The starting design is an 89-residue minibinder that lays its first and third helices against restriction endonuclease subunit S from Mycoplasmopsis cynos. Nothing here is measured in a lab: every structure is computed, and every outcome is a prediction drawn from the modelled interface.

Target sequence: MLILYYVWEQERFNNLYIFASEGGTPSTFVEEYYKNGKIPFVKIEDTLKKYIYSTKNFITELGLNKSSAWIIKKDNIIFTNGATVGNISINKIDLSTKQGILGIILKENFNVEFIYYLLNTINFKNKINQIKTKGTFDILTLNNIDTIKINIINNKNEQLKISNLLSKIDSLIALHQRELKILKIFKKSLLQKMIVGEKFDNFISVINKNNKRLRTGKVREYLSKI

Starting binder sequence: MSEDERLLERWYAEGREIKFQVFEIVAKGGNPPRRLLRKGFRNYRKIKKALRKMKRKGMFKGELKDEAKEKFRFLRQYRRFLRRALRQQ

Predicted complex (target, then binder):
């Protein structure tokens, strides 16, 4: 079925969620808010990928309770709205965030993967940019975001079909990017040997040495034929 | 600890508890009792008055300044959350 025939309805952003709020930063002057903390604490660096499985920083229960931080249950949207605007992630663990990073608890009828992709469209990013350009400060508030109109699908099965397709495409893109990286390493090695007049080493050995940290099954298979 | 600080900490702790109670109801698809929301707004006003009083007295210096920033942030989020919960009834 062509996904272009699904019914898309215009909604305001604030109709997507049951609750959304920035986090907070416990006072950095109080060691007891951080030392031996076990609550994952999201900063901008943790929001660079689609999924948040872990964080570099942690806070304590005391730090949580003495700040505006709160626990965002797993499988919800993490959205940066402060100094860095527009990083979007899905948390795969319960976690807290600093100020300037929204936790968005979606209504039950919305698939989190579908919303992730919807918020990564050029249309949504343009609307974010329009809000930023109108303001005298480069600040994106929840009140500003709440008014953004977006086109959504209310049928959850249709949401899943779209998100599953896009997720599969992302996986294929990641695989091909890894293969391209290995081919570039291989080409560079060959060119270097030509410059110095060196005898060519076993090409599989060279690839294996550079490849221990990379998954390149299809590239390795191809090169093994040469 | 001053009497102002002690009252603020008490009301702030109460506010976090009320917010949590409202959140748990809303997250389960329910409507928070209007009495709970009214209690929340009264608590909000107490926190707001205490924060403003202590700010006028110049009490937020050094390490207390960061804690005050977090409480003012909480206050803004709390009001927005309570208003949203009320409108959805």
């Amino acid at each position: 079925m062509l996904i272009l025939y699904y019914v898309w309805e215009q909604e305001r952003f604030n109709n997507l969620y049951i609750f959304a709020s920035e986090g907070g930063t416990p006072s950095t002057f109080v060691e007891e808010y951080y030392k031996n903390g076990k609550i994952p604490f999201v900063k901008i660096e943790d929001t660079l990928k689609k999924y948040i499985y872990s964080t570099k920083n942690f806070i304590t229960e005391l730090g949580l309770n003495k700040s505006s931080a709160w626990i965002i249950k797993k499988d919800n949207i993490i959205f940066t709205n402060g100094a860095t605007v527009g990083n979007i992630s899905i948390n795969k663990i319960d976690l807290s965030t600093k100020q300037g990073i929204l936790g968005i608890i979606l209504k039950e009828n919305f698939n989190v993967e579908f919303i992730y992709y919807l918020l990564n469209t050029i249309n949504f990013k343009n609307k974010i940019n329009q809000i930023k350009t109108k303001g005298t400060f480069d600040i994106l508030t929840l009140n500003n975001i709440d008014t953004i109109k977006i086109n959504i699908i209310n049928n959850k099965n249709e949401q899943l079909k779209i998100s599953n397709l896009l997720s599969k495409i992302d996986s294929l893109i990641a695989l091909h990017q890894r293969e391209l990286k290995i081919l570039k390493i291989f080409k560079k090695s060959l060119l270097q040997k030509m410059i110095v007049g060196e005898k060519f080493d076993n090409f599989i050995s060279v690839i294996n040495k550079n490849n221990k940290r990379l998954r390149t099954g299809k590239v390795r298979e191809y090169l093994s034929k040469i | 600890m001053s009497e102002d600080e002690r009252l603020l900490e008490r009301w702030y702790a109460e506010g976090r508890e009320i917010k949590f109670q409202v959140f748990e109801i809303v997250a389960k698809g329910g409507n928070p009792p209007r009495r709970l929301l009214r209690k929340g707004f009264r608590n909000y006003r107490k926190i707001k008055k205490a924060l403003r009083k202590m700010k006028r007295k110049g009490m937020f210096k050094g390490e207390l300044k960061d804690e005050a920033k977090e409480k003012f942030r909480f206050l803004r989020q709390y009001r927005r959350f309570l208003r949203r919960a009320l409108r959805q009834q």

On binder helix 1, Glu9, Tyr12 and Arg16 meet the target stretch from Leu64 to Ala69, while Lys19, Phe23 and Val26 cover target Ile18 and Phe19. Binder helix 3 follows the target loop from Phe29 back to Gly23 and continues to target Tyr17 and Asn143. Each candidate is made from, and compared with, the best design so far, called the parent.

Problem: Binder Glu63, on helix 3, grazes target Ser27 and Phe29. Is the Glu63→Asp candidate likely to gain or lose affinity?

Solution: Likely neither; predicted affinity holds, and the parent stays. Asp63 only brushes target Phe29, so shortening this peripheral side chain probably gives up little.

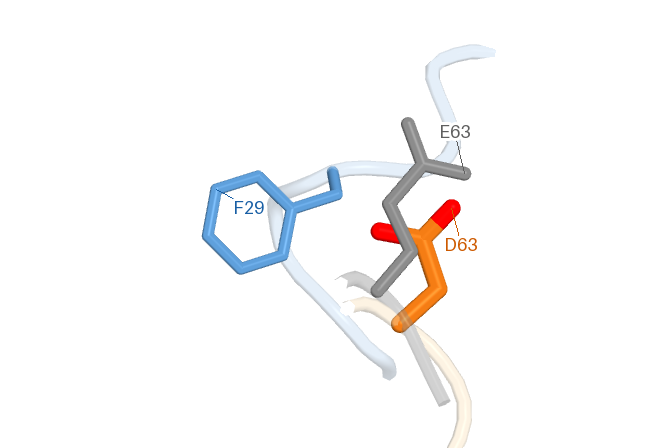
Glu63→Asp beside target Phe29, with the old side chain gray, the new one orange and the target blue. Here and below, any dashes link polar atoms that lie close in one sampled model; the text follows the consensus of the predictions, so the two can differ.

Problem: Nearby, binder Asp66 rests on target Ser27 and Phe29, the pair that Glu63 skims. Would Glu63→Lys with Asp66→Glu be a gain or a loss for binding?

Solution: Neither one, by prediction, so neither replacement is kept. Lys63 grazes target Phe29 and Glu66 lies against it. Both leave target Ser27, apparently at no net cost.

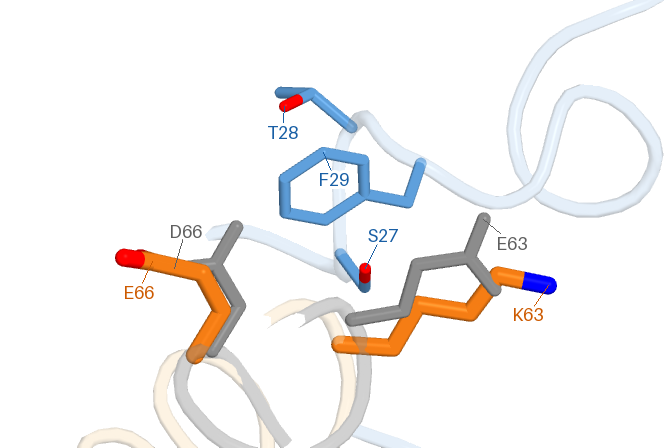
Glu63→Lys and Asp66→Glu with target Ser27, Thr28 and Phe29.

Problem: Binder Glu9, on helix 1, forms a salt bridge with target Lys66. True or false: Glu9→Lys would boost affinity.

Solution: False; predicted affinity goes down sharply. The binder can no longer be placed reliably on the target. A likely cause is that two positive charges now meet where opposite charges attracted.

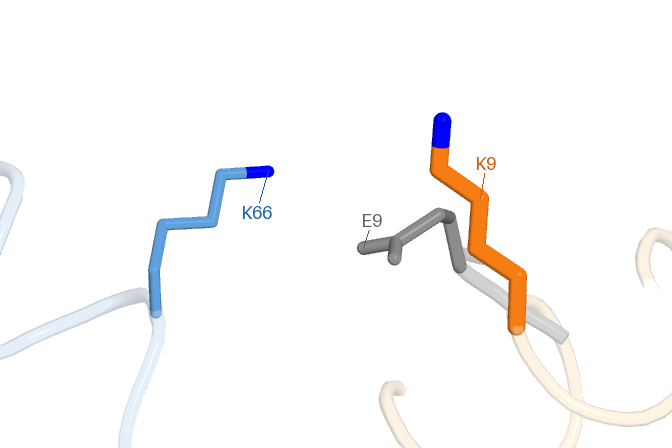
Glu9→Lys with target Lys66.

Problem: Binder Ala27, on helix 1, just reaches target Ile18. Does Ala27→Tyr sacrifice binding strength?

Solution: No, predicted strength improves greatly, and this candidate becomes the parent. Tyr27 settles against target Ile18, Lys73 and Ile105. Its broad ring plausibly covers nonpolar surface, including the lysine's carbon chain, that a methyl group leaves exposed. Elsewhere, binder Gln77 gains a hydrogen bond to the backbone of target Gly23, and binder Lys19 leaves target Phe19.

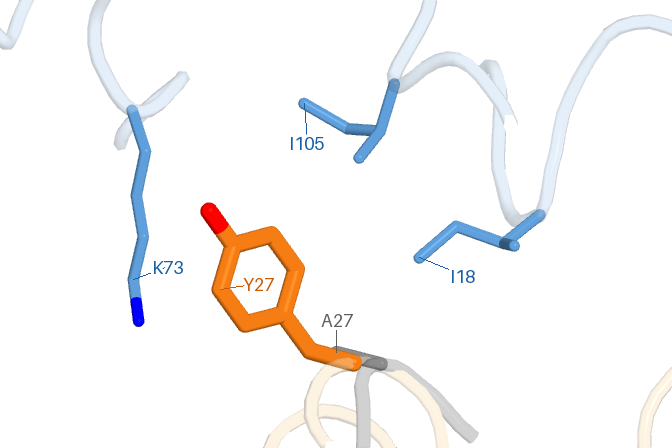
Ala27→Tyr with target Ile18, Lys73 and Ile105.

Problem: Binder Glu70, on helix 3, nestles against target Gly24, Thr25 and Ser67, hydrogen bonding to the Thr25 and Ser68 backbone and the Ser68 side chain. Any binding benefit from Glu70→Gln?

Solution: None; it is a large predicted liability. Gln70 keeps the hydrogen bonds but loses the close fit against target Gly24 and Thr25. A charged carboxylate may be a better partner for these loop groups than a neutral amide.

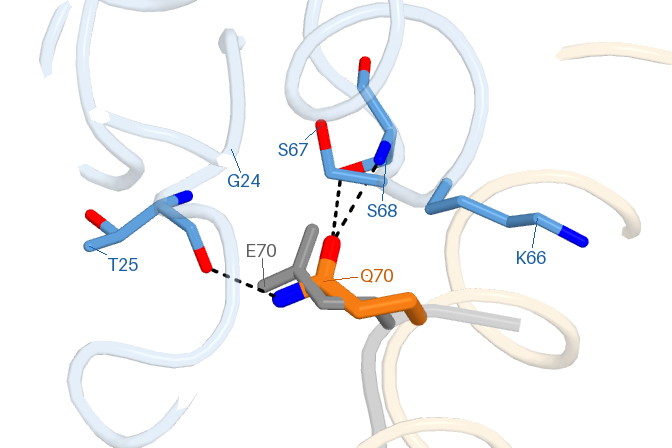
Glu70→Gln with target Gly24, Thr25, Ser67 and Ser68.

Problem: Binder Glu70 sits between those target loops, and binder Phe81, farther along helix 3, leans on target Phe19. Compared with the parent, does Glu70→Gln plus Phe81→Ile improve binding?

Solution: No, predicted binding declines. Gln70 keeps its hydrogen bonds and Ile81 still meets target Phe19, but helix 1 loses polar contacts, including the Glu9 salt bridge. The contacts do not explain why the decline is milder than with Glu70→Gln alone.

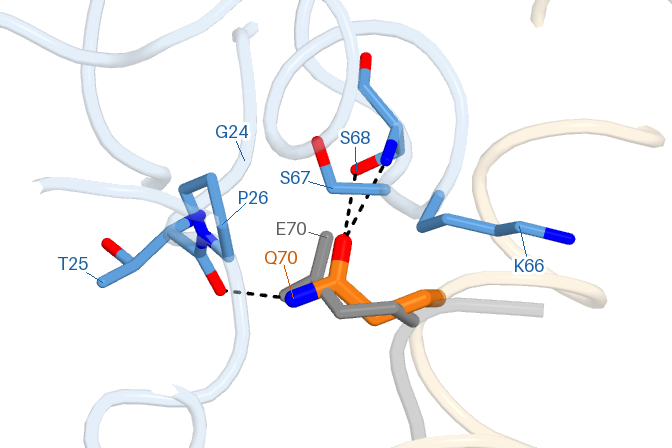
Glu70→Gln with target Gly24 to Pro26 and Lys66 to Ser68.

Problem: In the parent, binder Phe81 lies against target Phe19. Assess whether the Phe81→Ser candidate is likely to gain or lose affinity.

Solution: It is predicted to lose a great deal, and no dependable bound arrangement emerges. Serine is presumably too small and polar to cover the target's ring, which both phenylalanine and isoleucine reach.

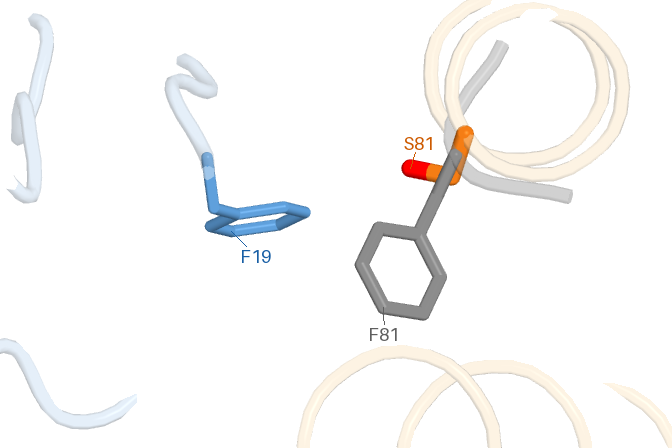
Phe81→Ser with target Phe19.

Problem: Binder Asp66 now rests on target Phe29. Would Asp66→Glu on its own be a gain or a loss?

Solution: A predicted loss. Glu66 still meets target Phe29, but binder Glu67 loses its hydrogen bond to target Tyr33, so the longer chain may disturb its neighbour. The same replacement shows no net cost alongside Glu63→Lys in the starting design, so context seems to matter.

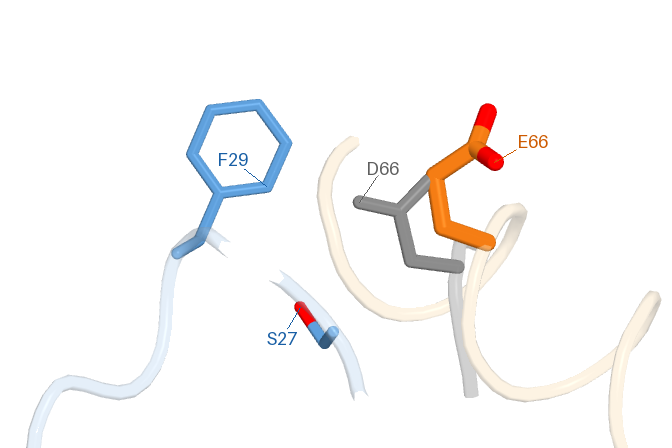
Asp66→Glu with target Ser27 and Phe29.

Problem: Binder Tyr12, on helix 1, hydrogen bonds to the backbone of target Ser67. True or false: Tyr12→Leu would boost affinity.

Solution: False; modelled affinity falls steeply. Leu12 finds no lasting contact, and binder Arg16 loses its bonds to the backbone of target Leu64 and Ala69. The missing hydroxyl or the missing ring could be responsible, since this replacement removes both.

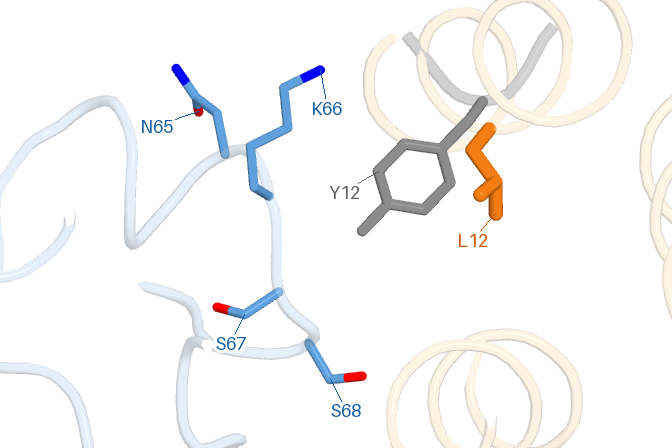
Tyr12→Leu with target Asn65 to Ser68.

Problem: Binder Glu70 bonds to target Thr25 and Ser68, and binder Arg73, a helical turn away, lies against target Ser68 and Gln99. Does Glu70→His with Arg73→Gln sacrifice binding strength?

Solution: Yes, much predicted strength is sacrificed. His70 keeps the bond to target Thr25 but not those to Ser68, while Gln73 bonds to target Gly23 and Ser68. The binder's Glu9 salt bridge also disappears. Losing the carboxylate at position 70 is again a plausible cause, though the two replacements cannot be judged separately.

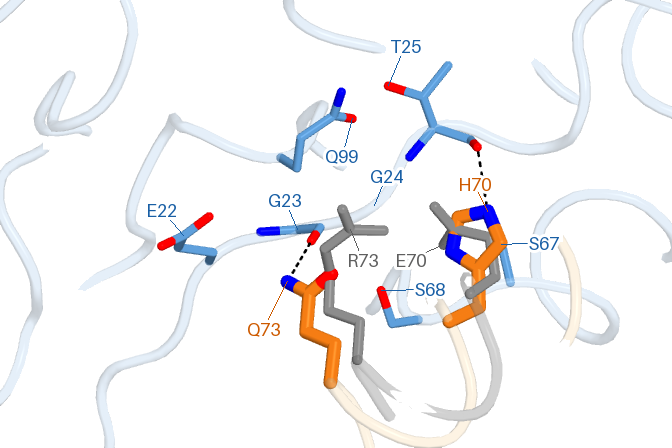
Glu70→His and Arg73→Gln with target Gly23, Thr25, Ser68 and Gln99.

Problem: Binder Phe23, on helix 1, presses against target Phe19. Any binding benefit from Phe23→Val?

Solution: None; the computed penalty is large. Val23 still touches target Phe19, so the contacts alone explain little. Valine probably buries less surface than an aromatic ring, and its branched shape is less suited to a helix.

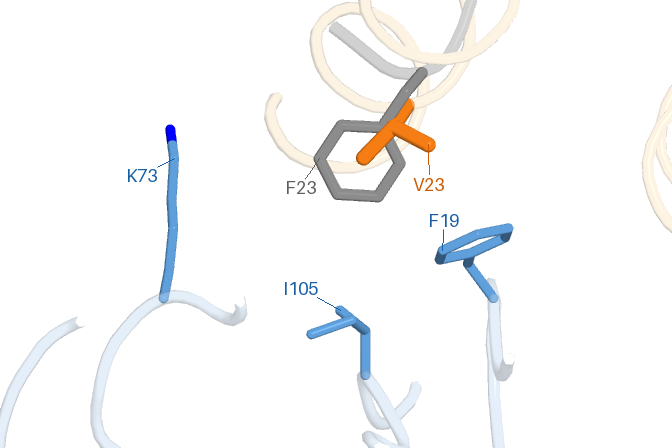
Phe23→Val with target Phe19, Lys73 and Ile105.

Problem: Binder Arg84, on helix 3, lies along target Tyr17 and hydrogen bonds to the backbone of target Asn14, Tyr17 and Ile18. Does the Arg84→Met candidate bind better than the parent?

Solution: No, predicted binding declines severely. Met84 merely brushes target Ile18. Methionine is long and flexible too, but it cannot donate hydrogen bonds to backbone carbonyls, which is probably what this site requires.

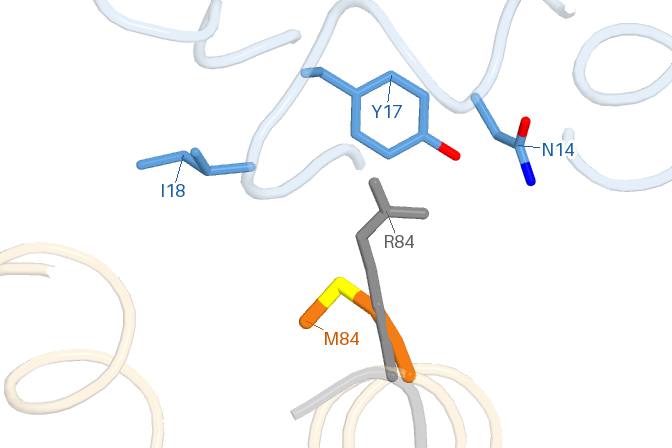
Arg84→Met with target Asn14, Tyr17 and Ile18.

Problem: On helix 1, binder Arg16 rests on target Asn65 and bonds to the backbone of target Leu64, Asn65, Ser67 and Ala69, while binder Val26 grazes target Ile18. Is Arg16→Lys with Val26→Met likely to gain or lose affinity?

Solution: It is predicted to gain, and this candidate becomes the parent. Lys16 keeps the arginine's contacts except the bond to target Asn65. Met26 sits firmly on target Ile18, and binder Lys19 returns to target Phe19. Fuller nonpolar coverage is a reasonable explanation, but neither replacement is tested alone, so the credit belongs to the pair.

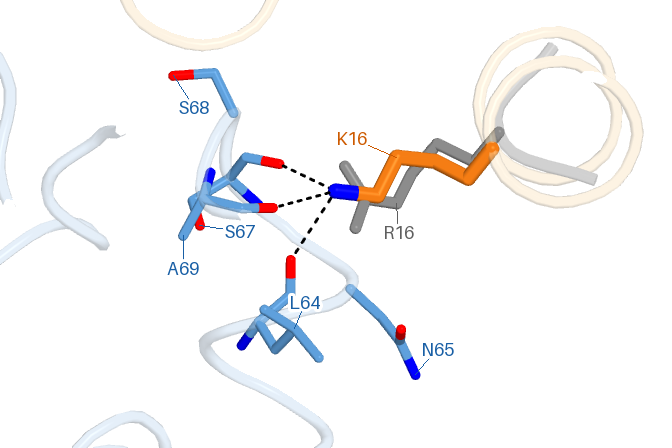
Arg16→Lys with target Leu64, Asn65, Ser67 and Ala69.

Problem: Binder Lys19, on helix 1, lies against the target's Phe19. Would Lys19→Phe be a gain or a loss?

Solution: Neither one is predicted, and the parent stays. The new ring meets the same target residue, suggesting that the lysine's carbon chain already supplies what this spot can use.

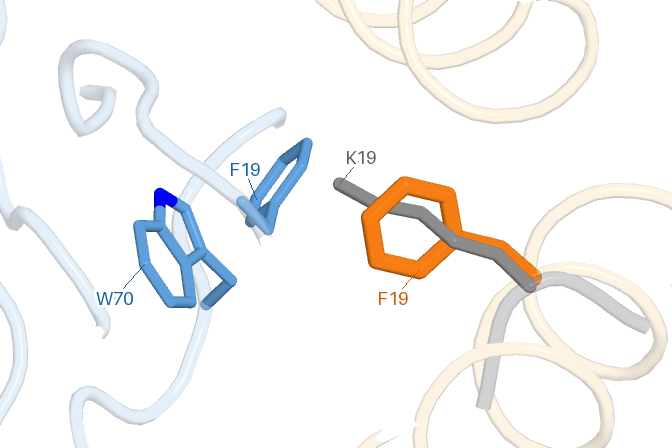
Binder Lys19→Phe with target Phe19 and Trp70.

Problem: In this parent, binder Glu63 rests on target Phe29. True or false: Glu63→Phe would boost affinity.

Solution: False; predicted affinity stays level, and Glu63 remains. Phe63 reaches target Val30 as well as Phe29, but extra contact at the rim may be too exposed to add much.

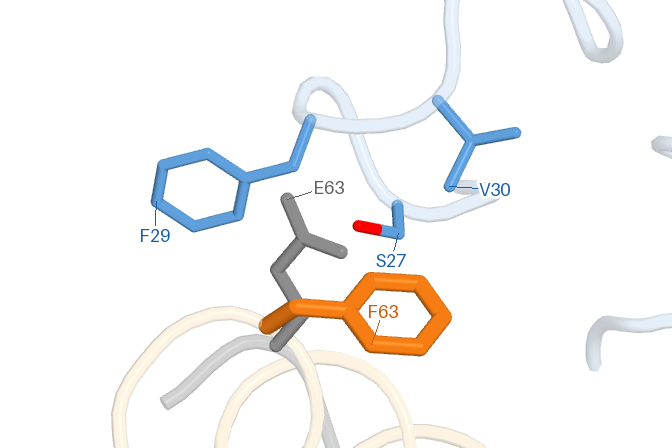
Glu63→Phe with target Ser27, Phe29 and Val30.

Problem: Binder Tyr12 now leans on target Lys66 as well as bonding to the backbone of target Ser67. Does Tyr12→Phe sacrifice binding strength?

Solution: No, predicted strength improves, and the replacement is carried forward. Phe12 gives up the hydrogen bond and lies against target Lys66 and Ser67. On helix 3, binder Asp66 gains a bond to target Ser27, and Glu67 closes on target Tyr33. Set beside Tyr12→Leu, this suggests that the ring is what matters. The hydroxyl's bond may not repay the cost of taking it out of water.

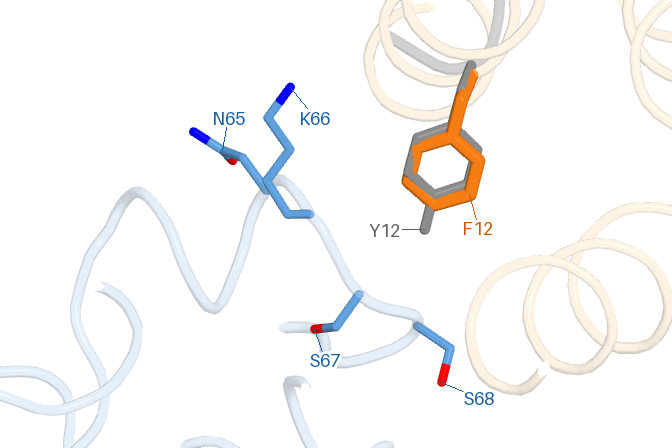
Tyr12→Phe with target Asn65 to Ser68.

Problem: Binder Phe74, on helix 3, sits against target Ser68. Any binding benefit from Phe74→Gln?

Solution: None; it is a serious predicted liability. Gln74 still meets target Ser68, and binder Arg73 gains a salt bridge with target Glu22, but binder Phe12, Lys16 and Phe23 all lose some packing against the target. The ring may therefore help hold helix 1 in position.

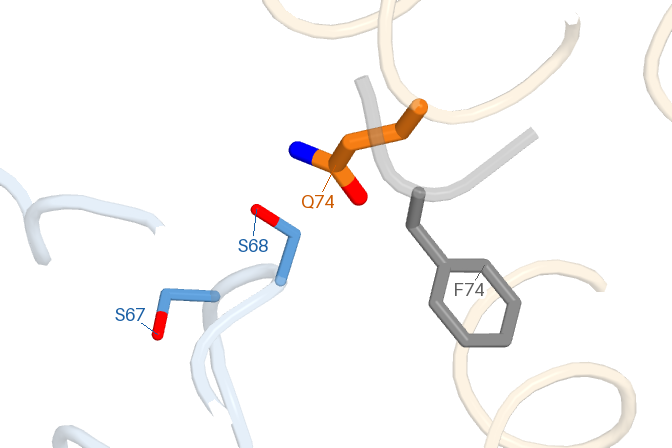
Phe74→Gln with target Ser67 and Ser68.

Problem: With Phe12 now in the binder, its Lys19 still rests on target Phe19. Compared with this parent, does Lys19→Phe improve binding?

Solution: No, predicted binding is on a par, and the lysine stays. The ring again meets target Phe19, while binder Gln77 trades a bond to target Gly23 for one to Ser21. Either side chain seems adequate at position 19.

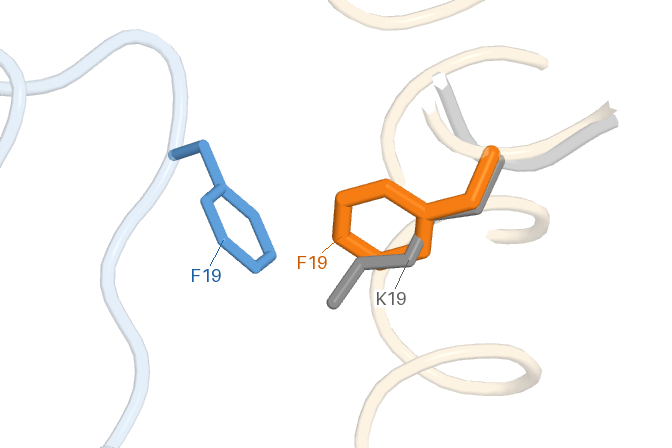
Binder Lys19→Phe with target Phe19.

The best design of the series carries Tyr12→Phe, Arg16→Lys, Val26→Met and Ala27→Tyr. It ranks far above the start in predicted binding, and its interface is modelled with confidence.

Final binder sequence: MSEDERLLERWFAEGKEIKFQVFEIMYKGGNPPRRLLRKGFRNYRKIKKALRKMKRKGMFKGELKDEAKEKFRFLRQYRRFLRRALRQQ

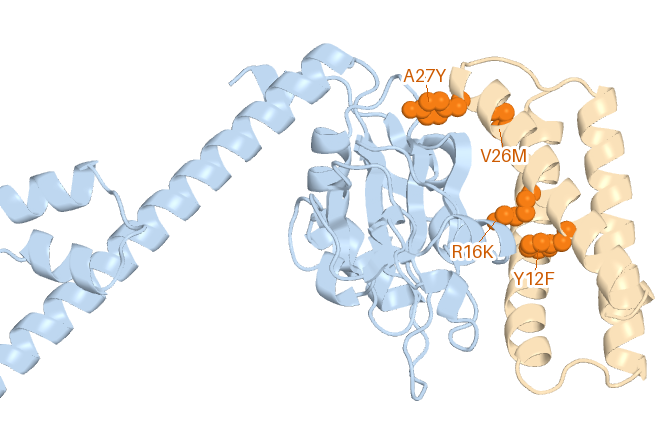
The whole final complex, with the target pale blue, the binder pale orange and the side chains that differ from the start as orange spheres.

What does this target want from a binder? The predictions favor generous nonpolar cover over target Ile18, Phe19, Lys73 and Ile105, supplied by binder Phe23, Tyr27 and Phe81. They also favor phenylalanine at binder positions 12 and 74, against target Lys66 to Ser68. Binder Met26 and Lys16 are favored as a pair, one adding packing and the other donating hydrogen bonds to the target backbone.

Among the binder's polar positions, the predictions favor an acid at 9 facing target Lys66, glutamate at 70 between the target loops, and arginine at 84 against the backbone around target Tyr17. Binder positions 19 and 63 tolerate the replacements tried, while aspartate is the safer choice at 66. The changes to avoid are reversing the charge at 9, neutralizing 70 or 84, and trading the rings at 12, 23, 74 or 81 for smaller, nonaromatic side chains.